Scientist: The target is a DUF1273 domain-containing protein from an Oscillospiraceae bacterium, or possibly one domain of it.

Target sequence: MKSCTFIGHRDTPKEIEPILETALNDLIINKKVTKFYVGTHGSFDNMAQRVLGKLKKQYDWIDYSIVLAYIPKDKEEYKDYLETIYPDGLEKVPKKYAIIERNKWMIKKCDFLVCYVEHTFSNSYSFKEFAEKTERQFSICLIV

Starting minibinder, 63 residues: MSELYKEAMKEMEEDRKELSESGLSEENKEEIFTLTFAELAIDFLEDGGDIDELKIMHKKLFN

Co-folded model of the target and the binder:
């Protein structure tokens, strides 16, 4: 079983969505990825969730989980039909760094990283370098 | 060095102090510091910062 996670810029252009879909089809078919972990913040994460929802209808053997950086309130922030994960130990991390630590957790868990980067010194690029340092098998950068 | 460079270095020094006061492992502190620099680098470039100054900043913070 192979797994994949996502790191991308908060303001990802709509034009990336078809490119992301093509990349995920390749991961599912050619790299045998069956499990995805996706975050909760920004347009890239929302885009990834949309594409995964579509692809799960086509490939009913894949699955994905939502990885939380903060414990949700009692409101409708939590949806029972989606698997959610709060990384163990994240409550001990100062809140200023919670999203960073959540992203580290996803990268350490997964075999593949799909990222959207705008610059070499972007947040997404540094998470790509972190993944390579932790011996991830493969990283895909989406650039437009 | 520009004012943007000086402000960015000050912010990273403050992050180093805040992380040193946390209960996190040394490895975790170093990883968070590196990734925090990545976020700052985006802001620096978006504000018109010089990429050559950013490379100098990286070298000073990590070497």
């Amino acid at each position: 079983m192979k797994s994949c996670t996502f790191i991308g810029h908060r303001d990802t252009p709509k034009e990336i969505e078809p490119i992301l879909e093509t990349a995920l089809n390749d991961l599912i078919i050619n790299k045998k990825v069956t499990k995805f972990y996706v975050g909760t913040h920004g347009s890239f994460d929302n885009m990834a969730q949309r594409v995964l929802g579509k692809l799960k209808k086509q490939y009913d053997w894949i699955d994905y989980s939502i990885v939380l950086a903060y414990i949700p309130k009692d409101k409708e922030e939590y949806k029972d039909y989606l698997e959610t994960i709060y990384p163990d130990g994240l409550e001990k991390v100062p809140k200023k760094y919670a999203i960073i630590e959540r992203n580290k957790w996803m990268i350490k868990k997964c075999d593949f990283l799909v990222c959207y980067v705008e610059h070499t010194f972007s947040n997404s690029y540094s998470f790509k370098e972190f993944a390579e340092k932790t011996e991830r098998q493969f990283s895909i950068c989406l650039i437009v | 060095m520009s004012e943007l460079y000086k402000e960015a270095m000050k912010e990273m020094e403050e992050d180093r102090k805040e992380l040193s006061e946390s209960g996190l492992s040394e490895e975790n502190k170093e990883e968070i510091f590196t990734l925090t620099f990545a976020e700052l680098a985006i802001d620096f470039l978006e504000d018109g910062g010089d990429i050559d100054e950013l490379k100098i900043m990286h070298k000073k913070l990590f070497n």

Where do they meet?

Colleague: Every structure and binding outcome here is computed, and none is measured. The site spans helices and loops. Binder helix 1 meets target Pro94, Lys96 and Tyr97. Helix 2 crosses target Ile100, Lys104 and the stretch from Phe121 to Phe130, while helix 3 also reaches Phe121.

Scientist: The first trial is Ile42→Gly in helix 2, where the isoleucine rests against target Ser122 and Asn123. Does it weaken or strengthen the predicted association?

Colleague: It strengthens it, and the substitution is kept. Gly42 only grazes target Phe121, but binder Leu45 now packs against that ring, while binder Glu39 leaves target Ile100. Removing bulk probably lets the helix settle differently.

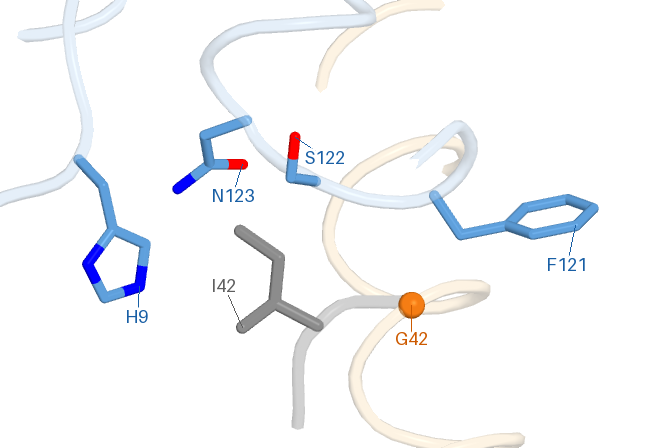
Ile42→Gly, with the old side chain gray, the new residue orange, and target His9, Phe121, Ser122 and Asn123 blue. Dashes in these pictures mark polar contacts in a single prediction; only those that persist from model to model count as bonds in the text.

Scientist: One turn back, binder Ala38 lightly brushes target Phe121 and Ser126. Ala38→Gly would impair recognition of the target. True?

Colleague: Not true; predicted recognition improves greatly, and this is carried forward too. Gly38 skims target Ser122, Asn123 and Ser126. Binder Ile32 gains packing with target Glu101 and binder Glu46 a hydrogen bond to target His9, though binder Leu24 leaves target Val93. Even a methyl group seems to obstruct close approach here.

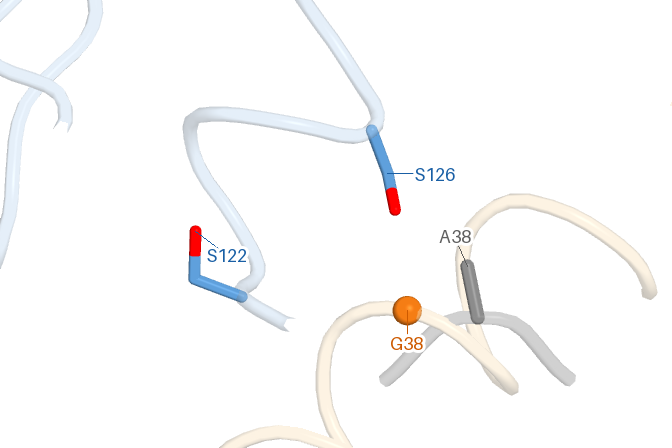
Ala38→Gly beside target Ser122 and Ser126.

Scientist: Leu19 in helix 1 lies against target Tyr97. True or false: with Leu19→Gly, the binder no longer binds as well as the best design so far.

Colleague: True, it is predicted to bind far less well, and no reliable bound arrangement emerges. Glycine removes the hydrophobic partner for the tyrosine ring and may also loosen the helix.

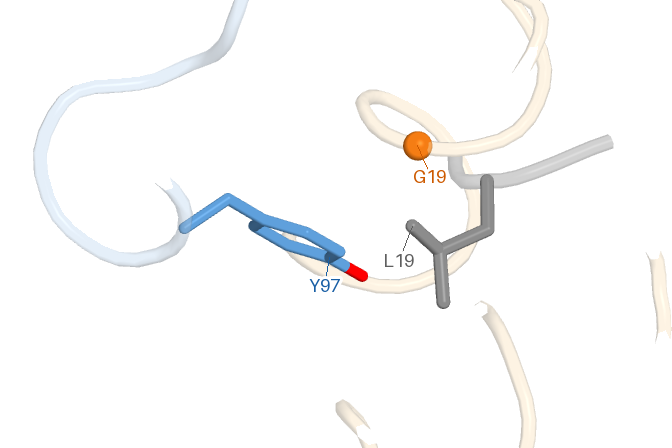
Leu19→Gly beside target Tyr97.

Scientist: Binder Gly42 now just brushes target Phe121 and Ser122. If we make Gly42→Met, do we lose affinity?

Colleague: Yes, predicted affinity falls sharply, although methionine packs against target His9, Ser122 and Asn123. Like the original isoleucine, it touches more than glycine and fares worse, suggesting that bulk here props the helix away from a better fit.

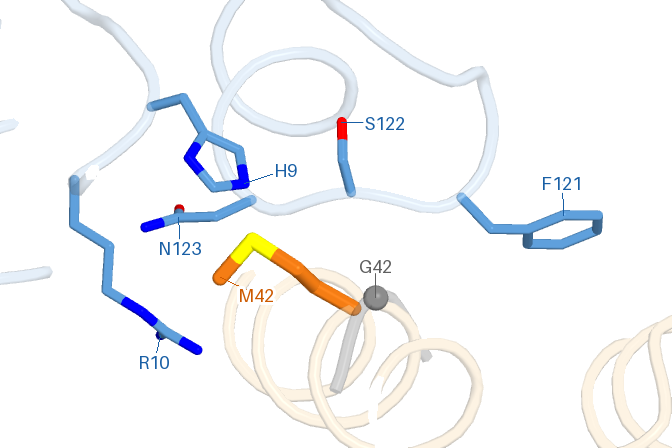
Gly42→Met among target His9, Arg10, Phe121, Ser122 and Asn123.

Scientist: Glu39 in helix 2 leans on target Asn123. Is binding lower or higher after Glu39→Leu?

Colleague: Lower, in the prediction. Leucine still meets Asn123, but binder Glu46 loses its hydrogen bond to target His9. A hydrophobic side chain may be a poor match for this polar neighborhood.

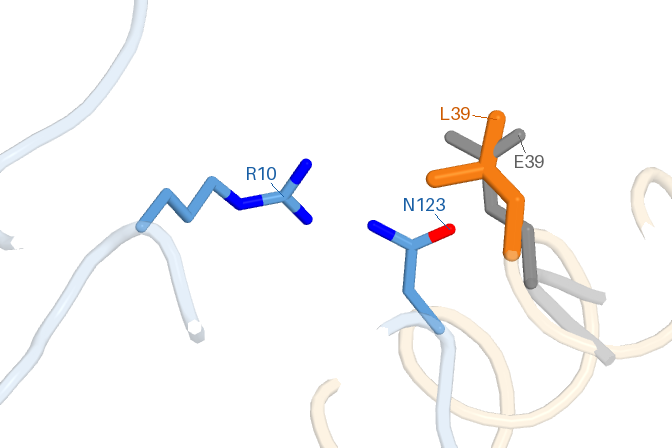
Glu39→Leu near target Arg10 and Asn123.

Scientist: In helix 2, Thr36 makes only faint contact with target Tyr97 and Ile100, as Gly42 does with target Phe121 and Ser122. Does Thr36→Phe + Gly42→Val weaken or strengthen the association?

Colleague: It greatly weakens the modelled association, and the binder cannot be placed with confidence. Valine may crowd position 42, as the other side chains there seem to, but the large phenylalanine could also interfere. This trial cannot separate them.

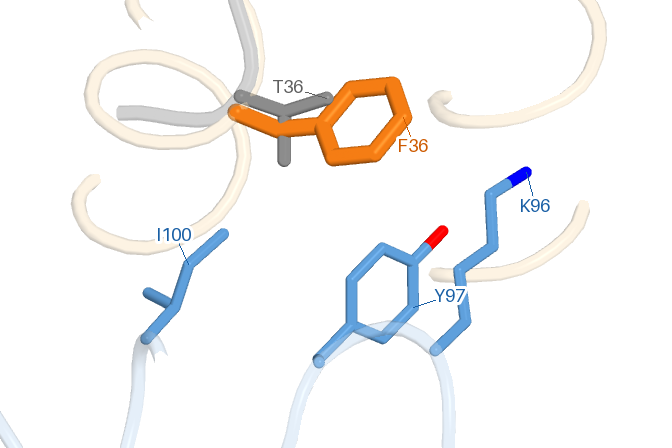
Thr36→Phe near target Lys96, Tyr97 and Ile100.

Scientist: Back to binder Leu19, against target Tyr97. Leu19→Val would impair recognition. True?

Colleague: True, predicted recognition is impaired, though less than with glycine. Valine still contacts Tyr97. Being shorter and branched near the backbone, it probably covers the ring less well and supports the helix less than leucine does.

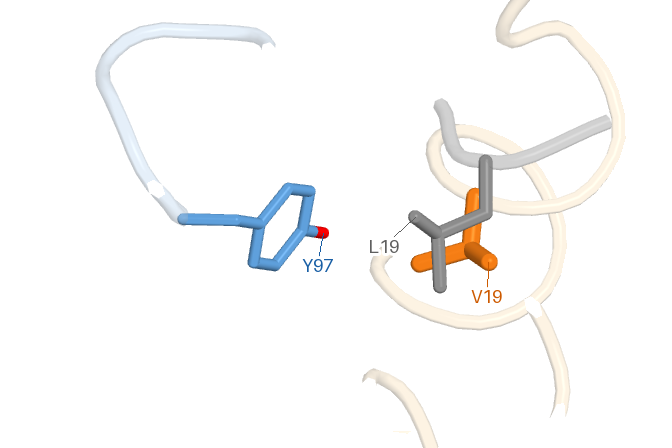
Leu19→Val beside target Tyr97.

Scientist: Glu18 in helix 1 forms a salt bridge with target Lys96 and lies against Tyr97, while binder Glu39 meets target Asn123. True or false: Glu18→Asp + Glu39→Leu binds less well than the best design so far.

Colleague: True, by the prediction. The shorter Asp18 keeps the salt bridge but loses the tyrosine packing, and Leu39 still meets Asn123. Since Glu39→Leu is unfavorable alone, the effect of the aspartate is unclear.

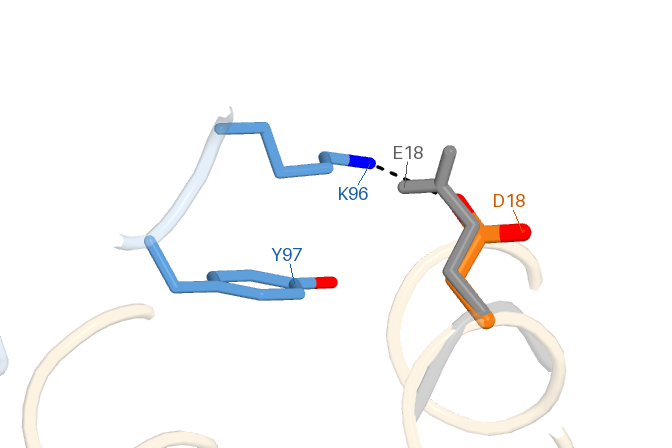
Glu18→Asp beside target Lys96 and Tyr97.

Scientist: If we make Glu18→Trp, replacing that same partner of target Lys96 and Tyr97, do we lose affinity?

Colleague: Yes, computed affinity falls. Tryptophan lies against target Pro94 and Tyr97 and gives up the salt bridge. Binder Asp15 also loses its packing with Tyr97, and binder Glu31 its salt bridge to target Lys108. The large ring may disturb how the rest of the binder sits.

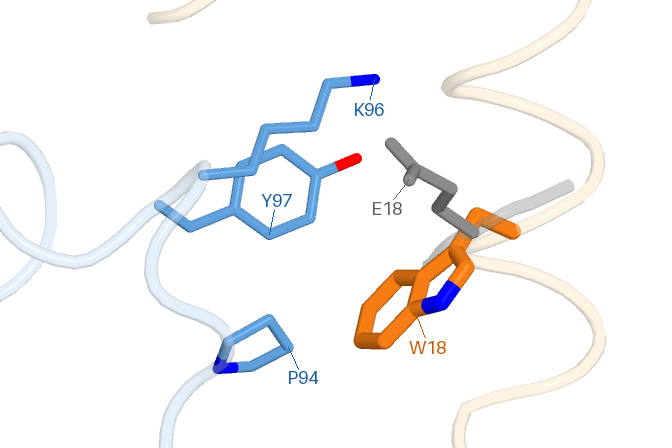
Glu18→Trp among target Pro94, Lys96 and Tyr97.

Scientist: Binder Glu39 still rests on target Asn123. Is binding lower or higher after Glu39→Ser?

Colleague: Neither; predicted binding is essentially the same, so glutamate stays. Serine keeps the Asn123 contact. Taken with the leucine result, this suggests that polarity matters more here than charge or length.

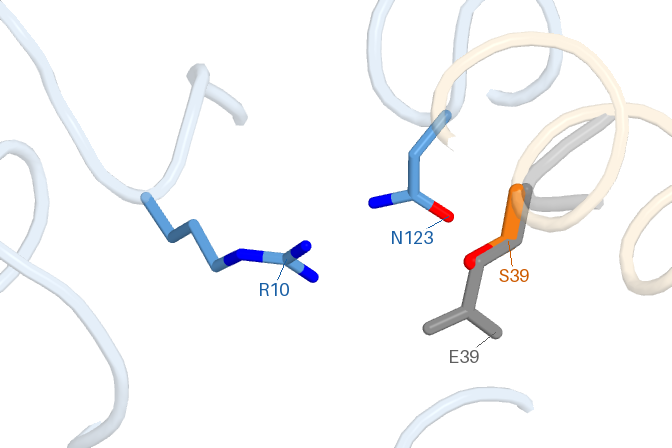
Glu39→Ser near target Arg10 and Asn123.

Scientist: In helix 2, Gly38 skims target Ser122, Asn123 and Ser126, and Ala41 sits against target Phe121. Does Gly38→Gln + Ala41→Glu weaken or strengthen the association?

Colleague: It is predicted to weaken it. Gln38 packs against Ser126 and Glu41 against Phe121, but binder Ile32, Glu46 and Leu54 lose their respective contacts with target Glu101, His9 and Phe121. The longer side chains may displace the helix, though neither can be blamed alone.

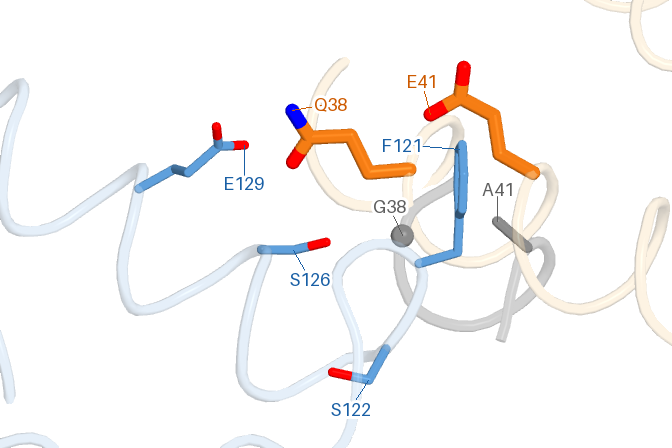
Gly38→Gln + Ala41→Glu near target Phe121, Ser122, Ser126 and Glu129.

Scientist: Binder Glu18 pairs with target Lys96 and touches Tyr97, and binder Ala41 meets target Phe121. Glu18→Ile + Ala41→Ser would impair recognition. True?

Colleague: Not true; predicted recognition improves, and both substitutions join the best design so far. Ile18 gives up the salt bridge and packs against target Pro94 and Tyr97, while Ser41 stays against Phe121. Isoleucine may suit those two rings without the bulk of tryptophan, but neither substitution is tried alone, so the credit belongs to the pair.

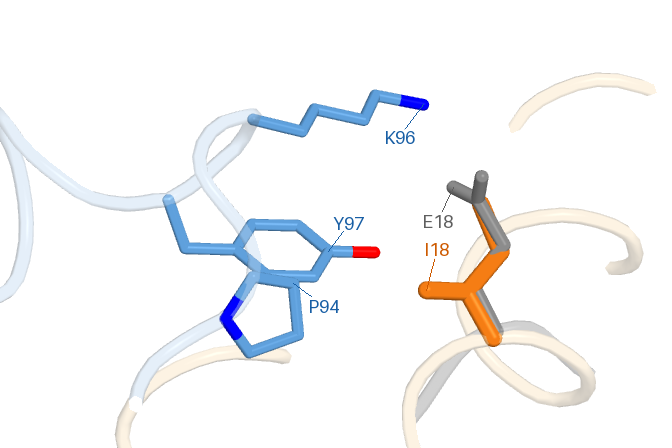
Glu18→Ile among target Pro94, Lys96 and Tyr97.

Scientist: Asp15 in helix 1 forms a salt bridge with target Lys96, and both hydrogen-bonds to and packs against Tyr97. True or false: with Asp15→Asn, the binder no longer binds as well.

Colleague: False; it is expected to bind about as well, and aspartate stays. Asparagine hydrogen-bonds to both residues and keeps the tyrosine packing. A neutral group of similar shape can apparently stand in for the charge.

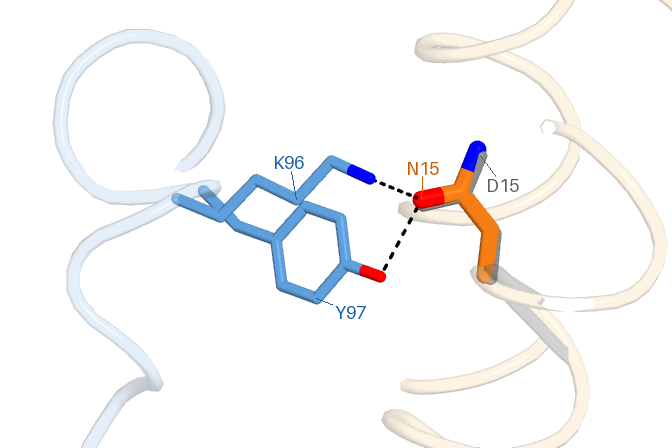
Asp15→Asn beside target Lys96 and Tyr97.

Scientist: If we make Asp15→Met, starting from those same links to target Lys96 and Tyr97, do we lose affinity?

Colleague: Yes, predicted affinity drops steeply, with no trustworthy placement of the binder. Methionine cannot reproduce the polar bonds that aspartate and asparagine make, which probably help anchor helix 1.

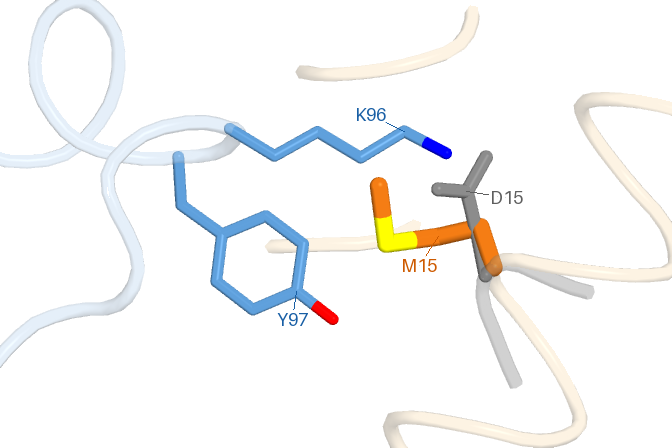
Asp15→Met beside target Lys96 and Tyr97.

Scientist: Asn28 in helix 2 hydrogen-bonds to target Lys104. Is binding lower or higher after Asn28→His?

Colleague: Neither; modelled binding is about the same, and asparagine stays. Histidine keeps that bond and adds a hydrogen bond and packing with target Glu101. Binder Phe37 and Lys55 reach target Phe121 as binder Leu45 leaves it, and binder Glu31 loses its salt bridge to target Lys108. The gains and losses may cancel.

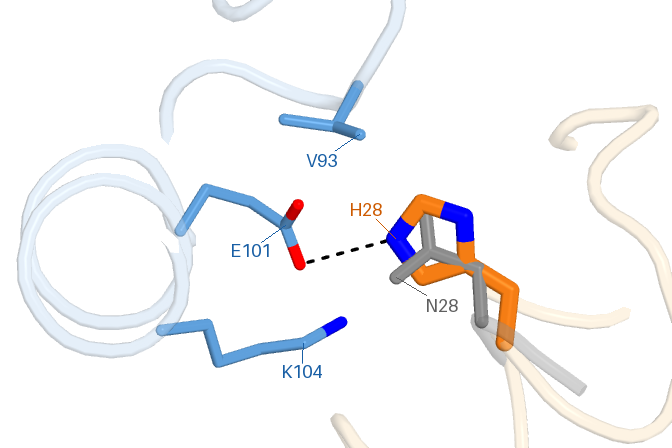
Asn28→His near target Val93, Glu101 and Lys104.

Scientist: Glu14 in helix 1 has no lasting target contact, while binder Asn28 bonds to target Lys104. Does Glu14→Asn + Asn28→His weaken or strengthen the association?

Colleague: It does neither in the prediction, so the pair is not kept. Asn14 only grazes target Lys96, His28 again bonds to target Glu101 and Lys104, and binder Phe37 reaches target Phe121. Binder Glu31 loses its bridge to target Lys108, and binder Ile32 its packing with Glu101. Position 14 appears peripheral.

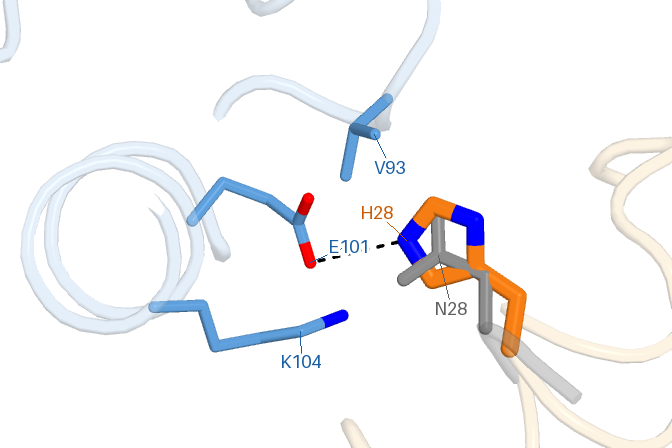
Asn28→His with target Val93, Glu101 and Lys104 around it.

Scientist: In the best design so far, the backbone of binder Gly38 hydrogen-bonds to the backbone of target Asn123. Gly38→Ala would impair recognition. True?

Colleague: True, predicted recognition is greatly impaired. Alanine loses that bond and merely brushes target Phe121, Asn123 and Ser126, while binder Leu35 leaves target Phe130. The methyl group probably holds the backbones apart, which agrees with the earlier gain from removing it.

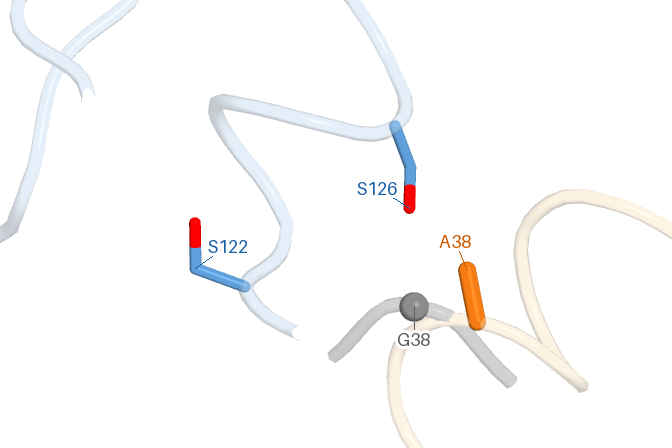
Gly38→Ala beside target Ser122 and Ser126.

Scientist: Which design comes out best overall?

Colleague: The one carrying Glu18→Ile + Ala38→Gly + Ala41→Ser + Ile42→Gly. It is predicted to bind far better than the start, and its interface is modelled with confidence.

Final sequence: MSELYKEAMKEMEEDRKILSESGLSEENKEEIFTLTFGELSGDFLEDGGDIDELKIMHKKLFN

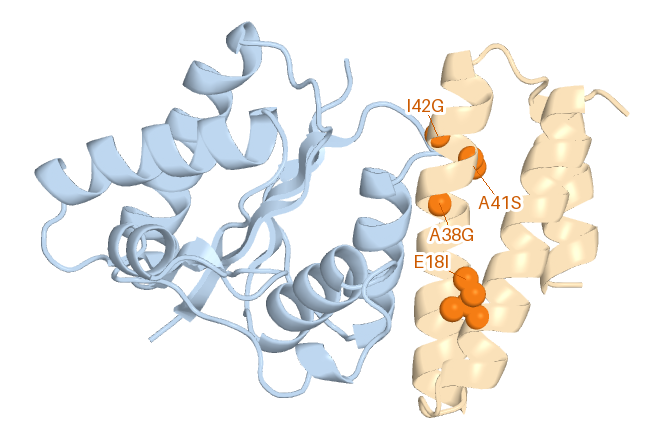
The final complex, with the target pale blue, the binder pale orange, and side chains that differ from the start as orange spheres.

Scientist: What does this target want from a binder?

Colleague: Most clearly, the predictions favor glycine at binder positions 38 and 42, where helix 2 passes target Phe121, Ser122 and Asn123. Glycine usually costs helix stability, but here close approach seems worth more.

Around target Tyr97 they favor side chains that reach out: leucine at binder position 19 and a hydrogen-bonding aspartate or asparagine at 15. Isoleucine at 18 is favored together with serine at 41. Position 39 does better with a polar residue, and 28 accepts asparagine or histidine.

Other contacts support the modelled interface, though no trial varies them. Binder Leu35 lies among target Ile100, Phe127 and Phe130, and binder Leu45, Ile51 and Leu54 gather around target Phe121. Binder Glu31 pairs with target Lys104 and Lys108, and binder Asp43 and Glu46 with target Arg10.

The predictions argue against adding bulk at binder positions 38 or 42, shortening Leu19, or placing methionine at 15, tryptophan at 18 or leucine at 39.